# Building a minibinder interface on a DUF3168 protein

A phenylalanine stood out among the small alanines of one helix in the target, a DUF3168 domain-containing protein from Caulobacteraceae. That helix formed much of the binding site, along with nearby loops and a short strand. The structures described here, and every shift in binding, came from computation and not from experiment.

Target sequence: MNSTATIFARLAAVAPSLATWNNAPAIFNEAAPDDFLSQEPKPSKPFLIIAVPTRDEALETFTETGRLIVQDVRGYQRRTGSAAGLEALMRQVRDLFHNRPGDLVITGGKCDVARVTGPVQSPTTDEAYTGRRVTIRLDLVNT

Starting minibinder, 65 residues: GEPYIFSPEEKKEMLKILREYRDVAKENGITISEEKIIKGVDKAEELYNLYPKYYLNQIAAWLNQ

Predicted structure:
């Protein structure tokens, strides 16, 4: 089960609100490319990072197997004095997953639980950006 | 070294993921043919071997062309 790719496919729903890179929505695994980050002028729309899972644990009973996944989606936007747009975007991201396990495409299984916390502040190393993150919990069960 | 080859199950998973991406992209005005989605599974395997960190973004770029 590839939680990163599954999350990526759902995130395409917010593509009109995102920056682009190479003719695609700026949604990246783990980190944004240096070519994207070094652009001038900096993109005015936000980009998304799908973090490496912070938890990826076996779910095991006598009758069922699967995975418990905890994985952040982080959004970053050029700092402009207001983060209202980024916060609204990140609430849309939350709503794609929160209490919507049936919307996830899982090969050889299903998602039983999809719960999201946030958005909350996400740290940045670049003062030109502000960040927010949501934390997604997925209980994936083999069928 | 030898390239990573997607298993049959990984190919099935990727096909389902690309169809989900296509359906979501259509709501945003981007039309992607089923033929391109099917070819996209092999393209994703290729891109994974070239850019394992960015292959999802790169497959989306290729599909949107």
């Amino acid at each position: 089960m590839n939680s990163t790719a599954t999350i990526f496919a759902r995130l395409a729903a917010v593509a009109p609100s995102l920056a682009t890179w190479n003719n695609a929505p700026a949604i990246f695994n783990e980190a944004a490319p240096d070519d994207f980050l070094s652009q001038e002028p900096k993109p005015s729309k936000p980009f998304l990072i799908i973090a490496v899972p912070t938890r990826d644990e076996a779910l095991e009973t006598f009758t069922e197997t699967g995975r418990l996944i905890v994985q952040d989606v982080r959004g970053y936007q050029r700092r402009t004095g207001s983060a209202a747009g980024l916060e609204a975007l990140m609430r849309q991201v939350r709503d794609l997953f929160h209490n919507r396990p049936g919307d996830l495409v899982i090969t050889g299984g299903k998602c039983d639980v999809a719960r999201v916390t946030g958005p909350v502040q996400s740290p940045t190393t670049d003062e030109a950006y502000t960040g927010r993150r949501v934390t997604i919990r997925l209980d994936l069960v083999n069928t | 070294g030898e390239p990573y080859i997607f298993s049959p199950e990984e190919k099935k998973e990727m096909l389902k993921i690309l169809r989900e991406y296509r359906d979501v992209a259509k709501e945003n005005g981007i039309t992607i043919s089923e033929e391109k989605i099917i070819k996209g599974v092999d393209k994703a395997e290729e891109l994974y071997n070239l850019y394992p960190k960015y292959y999802l973004n790169q497959i989306a770029a290729w599909l949107n062309q």

The phenylalanine, target F8, initially met binder Y21 from helix 1 and binder L56 and A60 from helix 3. Each round made one mutation in the template, meaning the best design up to that point.

## The flank of helix 1 and the target's strand

Round 1 made K16A in binder helix 1, where the lysine had rested against target V105 and T107. Computed binding went up, and the mutation entered the template. The alanine only grazed those residues, while binder K12 gained contact with target T107. Removing a long, flexible side chain may have let its neighbor settle against the target.

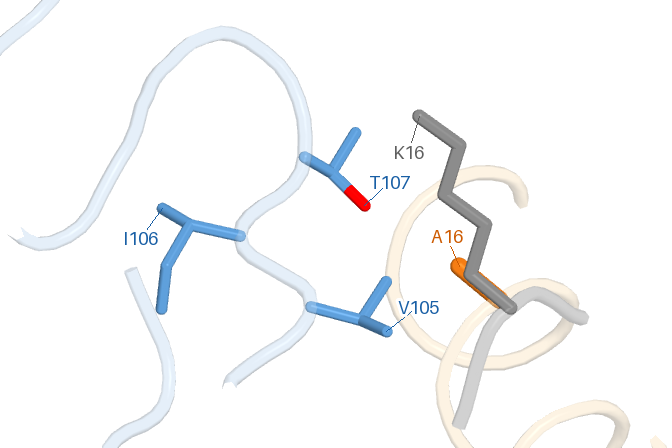
K16A beside target V105, I106 and T107, with the old side chain in gray, the new one in orange and target residues in blue. Dashes in these pictures mark polar contacts in a single prediction; the text goes by what most predictions agree on, which may be fewer bonds.

In round 2, N57T replaced a helix 3 asparagine that hydrogen-bonded to the backbone of target P25 and touched target F28. The mutation was predicted to improve binding and was kept. Threonine bonded instead to the backbone of target I27, in the strand, and lay against target W21 and F28. Nearby, binder K53 and Y54 gained hydrogen bonds to target N29 and A31, respectively, and binder Q58 met target W21. Threonine pairs a hydroxyl with a methyl group, which probably suited a strand backbone flanked by aromatic rings.

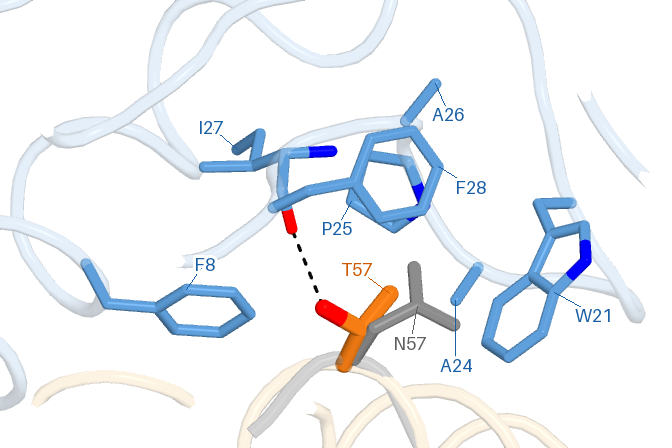
N57T with target F8, W21 and the stretch from A24 to F28.

## The ends of the binder helices

Round 3 tested Q65R at the binder's C-terminus, where glutamine had only brushed target N23. Predicted affinity held about level, so the template stayed. Arginine made glancing contact with target N22 and N23, and its charge apparently found no partner.

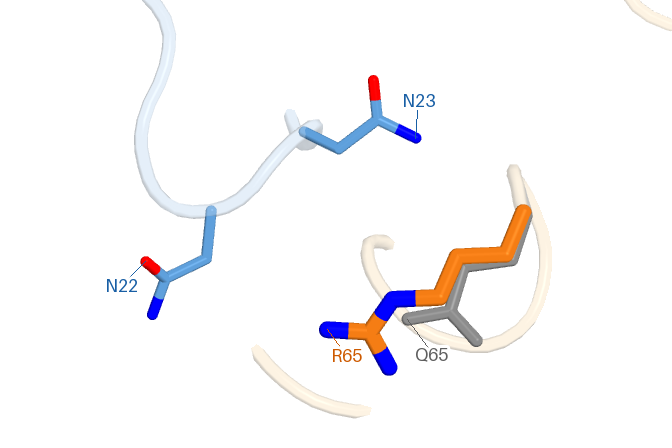
Q65R near target N22 and N23.

Round 4 introduced N28L in helix 1. The asparagine had hydrogen-bonded to the backbone of target A12 and leaned on target P16. This variant was predicted to bind worse and was set aside. Leucine retained the proline contact but could not make the bond, and binder Y21 lost contact with target F8. A purely nonpolar side chain may have been a poor match for this edge of the site, near polar backbone groups.

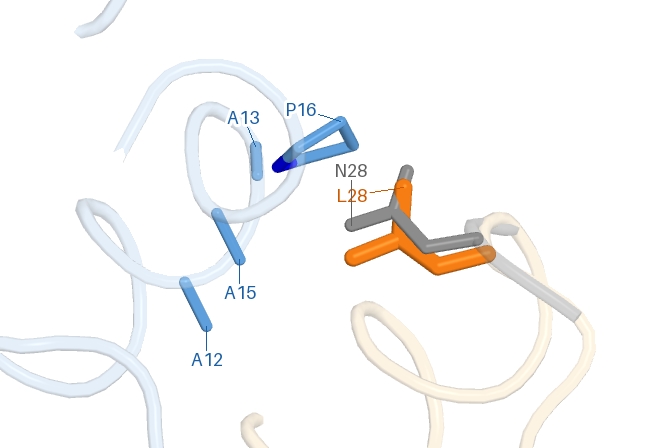
N28L with target A12, A13, A15 and P16.

In round 5, N64H changed a helix 3 residue that hydrogen-bonded to the backbone of target N23. Computed binding hardly moved, and asparagine remained. Histidine sat against target A24 without that bond. Binder Y21 gained contact with target A9, while binder Y54 lost its bond to target A31, so gains and losses may have cancelled.

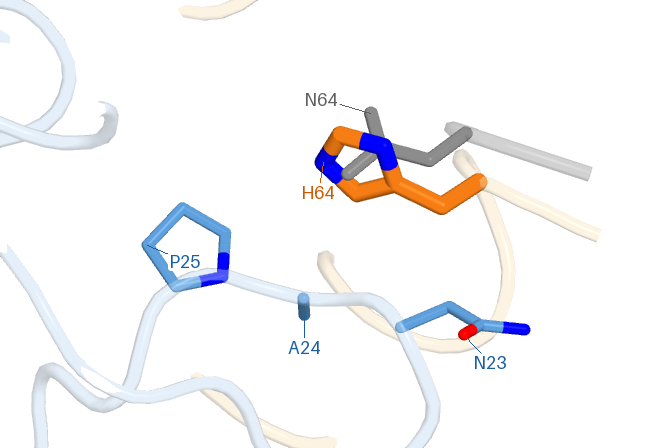
N64H beside target N23, A24 and P25.

## The face of the target helix

Round 6 made V24I in helix 1, where valine lay over target A12 and A13. Predicted affinity rose, and isoleucine joined the template. It touched the same two alanines, so the contacts alone did not explain the gain. Its extra carbon plausibly filled the space above those small side chains more completely.

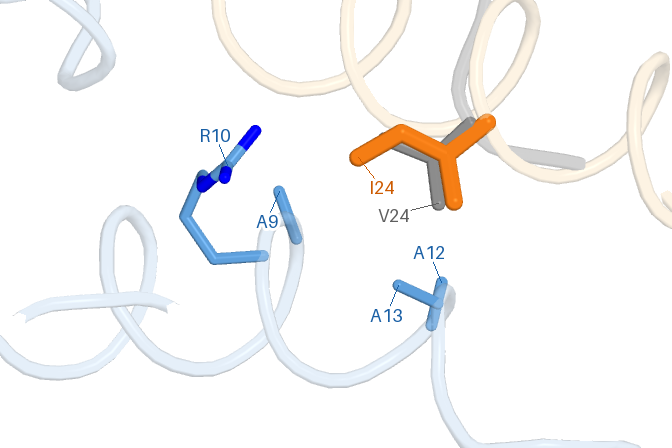
V24I with target A9, R10, A12 and A13.

Round 7 tried L56S in helix 3, where leucine nestled against target T4, A5 and F8. Computed binding went down sharply, and leucine was retained. Serine still touched target F8 and hydrogen-bonded to target N29, but no longer reached the other two residues. Binder Y21 also lost target F8, and binder K53 and Y54 lost their hydrogen bonds. A new polar contact apparently could not replace the hydrophobic bulk that had seated this region.

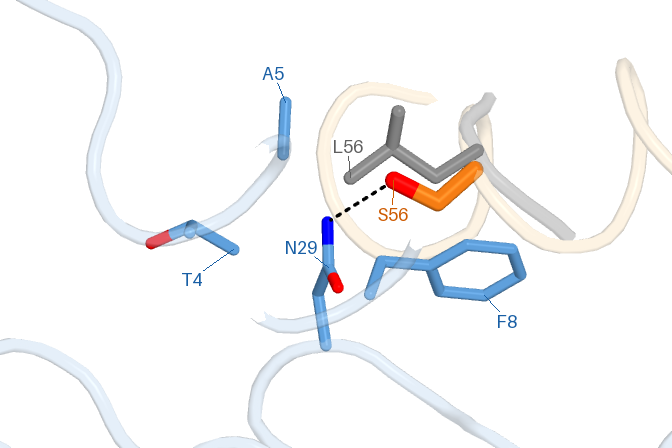
L56S among target T4, A5, F8 and N29.

In round 8, Y21F removed the hydroxyl from the helix 1 tyrosine that pressed against target F8 and A12. The mutation was expected to reduce affinity greatly and was dropped. Phenylalanine kept both contacts, and the only loss was the distant bond between the backbone of binder K53 and target N29. This hardly accounted for so large an effect. The hydroxyl may have helped orient the ring or suited polar surroundings.

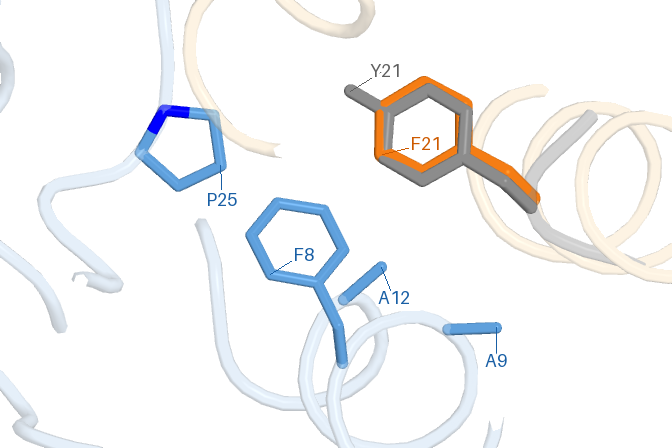
Y21F with target F8, A9, A12 and P25.

## The binder loop and helix 3

Round 9 placed P52L in the loop before helix 3, where proline had skimmed target N29. Predicted affinity fell, so the template kept proline. The leucine's backbone hydrogen-bonded to target N29, while binder Y54 gained contact with target W21 and lost its bond to target A31. Because proline restricts the backbone, its removal may have loosened a useful loop shape.

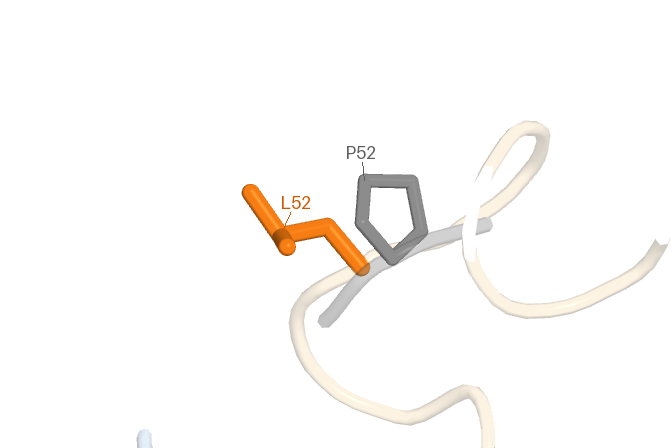
P52L, with no target residue close enough to be drawn.

Round 10 made K53M in the same loop. Lysine had lain against target E30 and bonded through its backbone to target N29. Computed binding was essentially unchanged, as was the template. Methionine preserved the glutamate contact, although the backbone bond disappeared, along with that from binder Y54 to target A31. Neither those bonds nor the positive charge appeared essential.

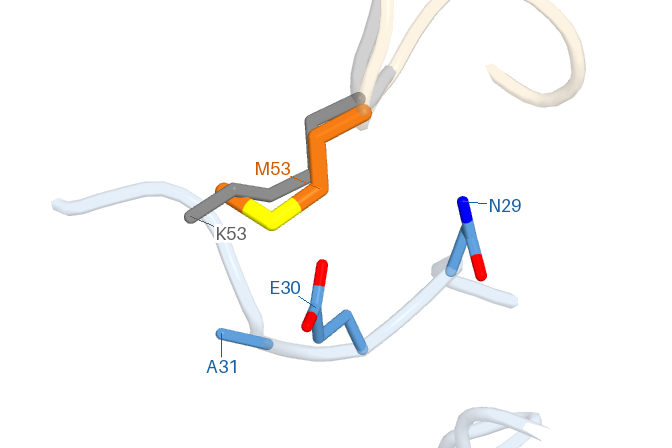
K53M beside target N29, E30 and A31.

In round 11, Y54M replaced the loop tyrosine, which touched target A32 and P33 and hydrogen-bonded to the backbone of target A31. The variant was predicted to bind about equally well and was not adopted. Methionine contacted target W21, F28 and P33, and binder K53 formed a salt bridge with target E30. These interactions probably made up for those of the tyrosine.

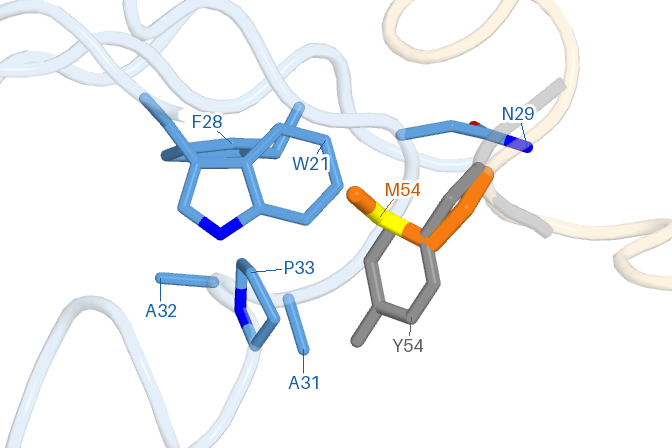
Y54M with target W21, F28, N29 and A31 to P33.

Round 12 tested A61G in helix 3, where alanine made only light contact with the target loop at N22, N23 and A24. The mutation was expected to enhance affinity and was carried forward. Glycine touched that loop just as lightly, and binder K53 gained packing against target N29. The contacts offered no clear explanation. Glycine usually costs helix stability, but losing the methyl group may have eased the helix's approach to the target.

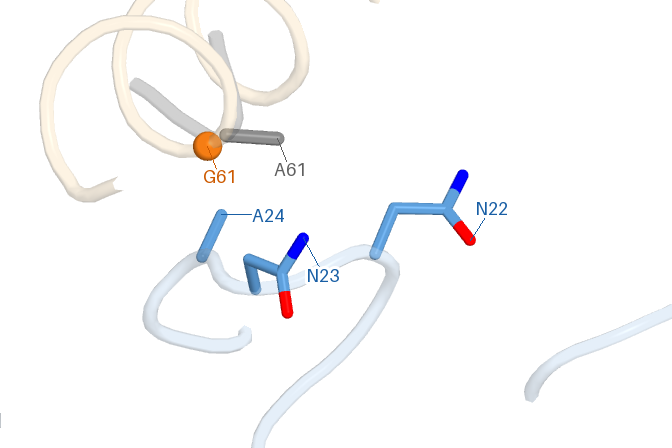
A61G facing target N22, N23 and A24.

## The rim near the target's helical proline

Round 13 made N28Q, lengthening the helix 1 amide that bonded to the backbone of target A12 and touched target P16. Predicted affinity stayed about the same, and asparagine was retained. Glutamine kept both interactions and added a bond to the backbone of target A13, while binder Y21 lost contact with target F8. That loss, or the greater flexibility of glutamine, may have offset the extra bond.

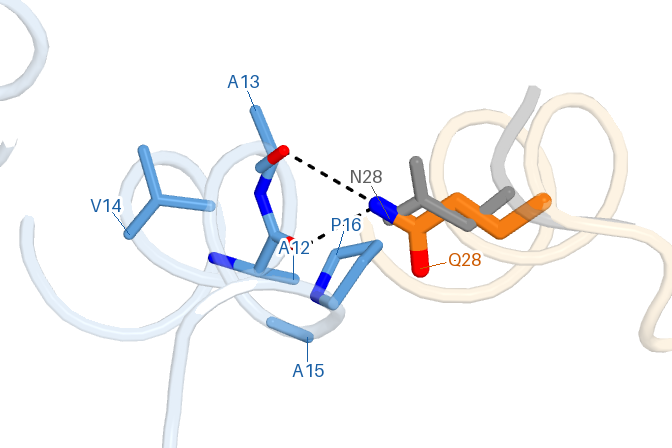
N28Q alongside target A12 to P16.

In round 14, N28V put a branched hydrocarbon in place of the same asparagine, with its bond to target A12 and contact with target P16. The mutation was predicted to impair binding and was discarded. Valine touched target A13 and P16 without a hydrogen bond, and binder Y21 gained target A9. As with leucine, the likely difficulty was a nonpolar group at a polar edge.

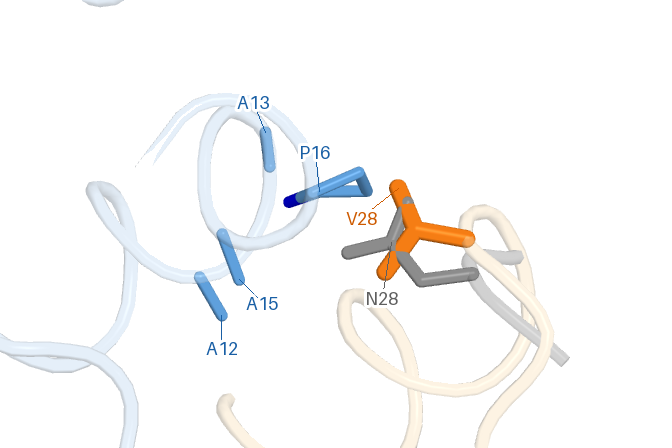
N28V with target A12, A13, A15 and P16.

Round 15 tried A25M at a helix 1 position that had no consistent contact with the target. Computed binding showed little change, leaving the template as it was. Methionine just reached target A12 and A15, while binder Y21 and K53 lost their packing against target F8 and N29, respectively. The added bulk seemed to find no pocket to fill.

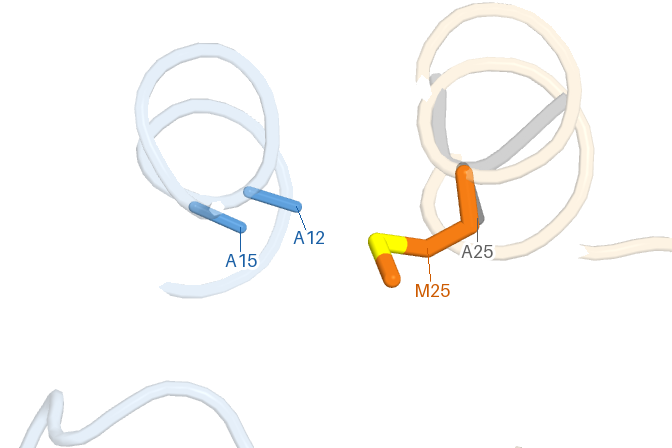
A25M near target A12 and A15.

Round 16 made N28S, shortening the side chain that reached the backbone of target A12 and the ring of target P16. Predicted affinity was similar, and the template again kept asparagine. Serine lacked the hydrogen bond and scarcely met the proline, so the bond itself appeared dispensable. Across the variants at this position, polarity best explained why glutamine and serine were tolerated while leucine and valine were not.

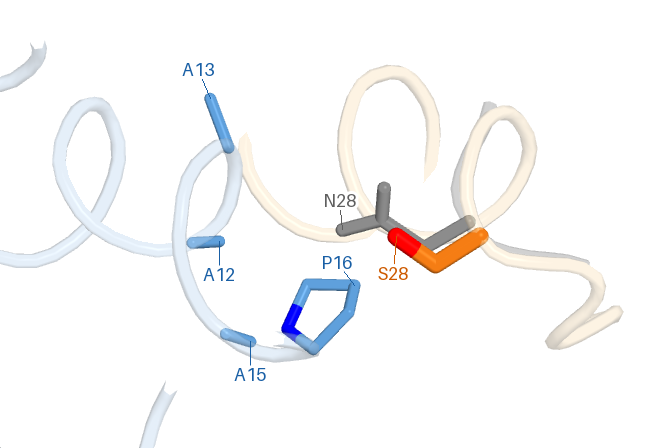
N28S beside target A12, A13, A15 and P16.

## Helix 2, behind the contact surface

Round 17 introduced I37L in binder helix 2, where isoleucine made no lasting target contact. Computed binding remained about level, and the mutation was not kept. Leucine also stayed clear of the target, and the similar side chain presumably left the fold undisturbed.

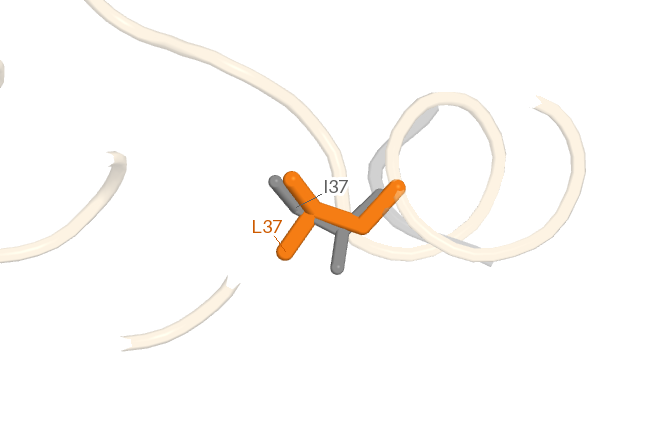
I37L, with no target residue near enough to appear.

## The interface as a whole

The best design carried K16A, N57T, V24I and A61G. It was predicted to bind far better than the starting design, and its interface was modelled with confidence.

Final sequence: GEPYIFSPEEKKEMLAILREYRDIAKENGITISEEKIIKGVDKAEELYNLYPKYYLTQIAGWLNQ

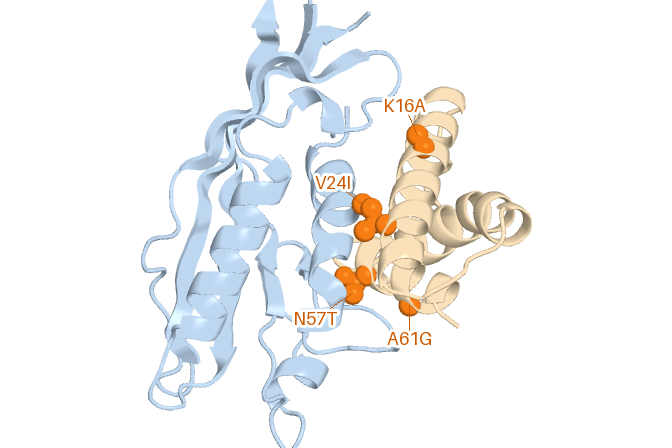
The final complex, with the target in pale blue, the binder in pale orange and side chains that differ from the start as orange spheres.

The predictions favored a binder that covered target F8 and the small residues around it. Binder L56 and Y21 mattered most among the positions tested: the first appeared to need hydrophobic bulk, and the second a tyrosine complete with its hydroxyl. Isoleucine was preferred to valine at binder position 24, over the target's alanines, and threonine to asparagine at 57, beside the strand and target W21 and F28. Small residues were favored at binder positions 16 and 61. Binder E13 bonded to the backbone of target N2 and binder E20 formed a salt bridge with target R10, but neither was varied, so their importance remained untested.

The predictions also favored proline at binder position 52 and a polar side chain at 28, while tolerating the substitutions tried at 25, 37, 53, 54, 64 and 65. They argued against placing leucine or valine at binder position 28, exchanging the loop proline for leucine and, above all, shrinking binder L56 to a small polar residue or removing the hydroxyl from binder Y21.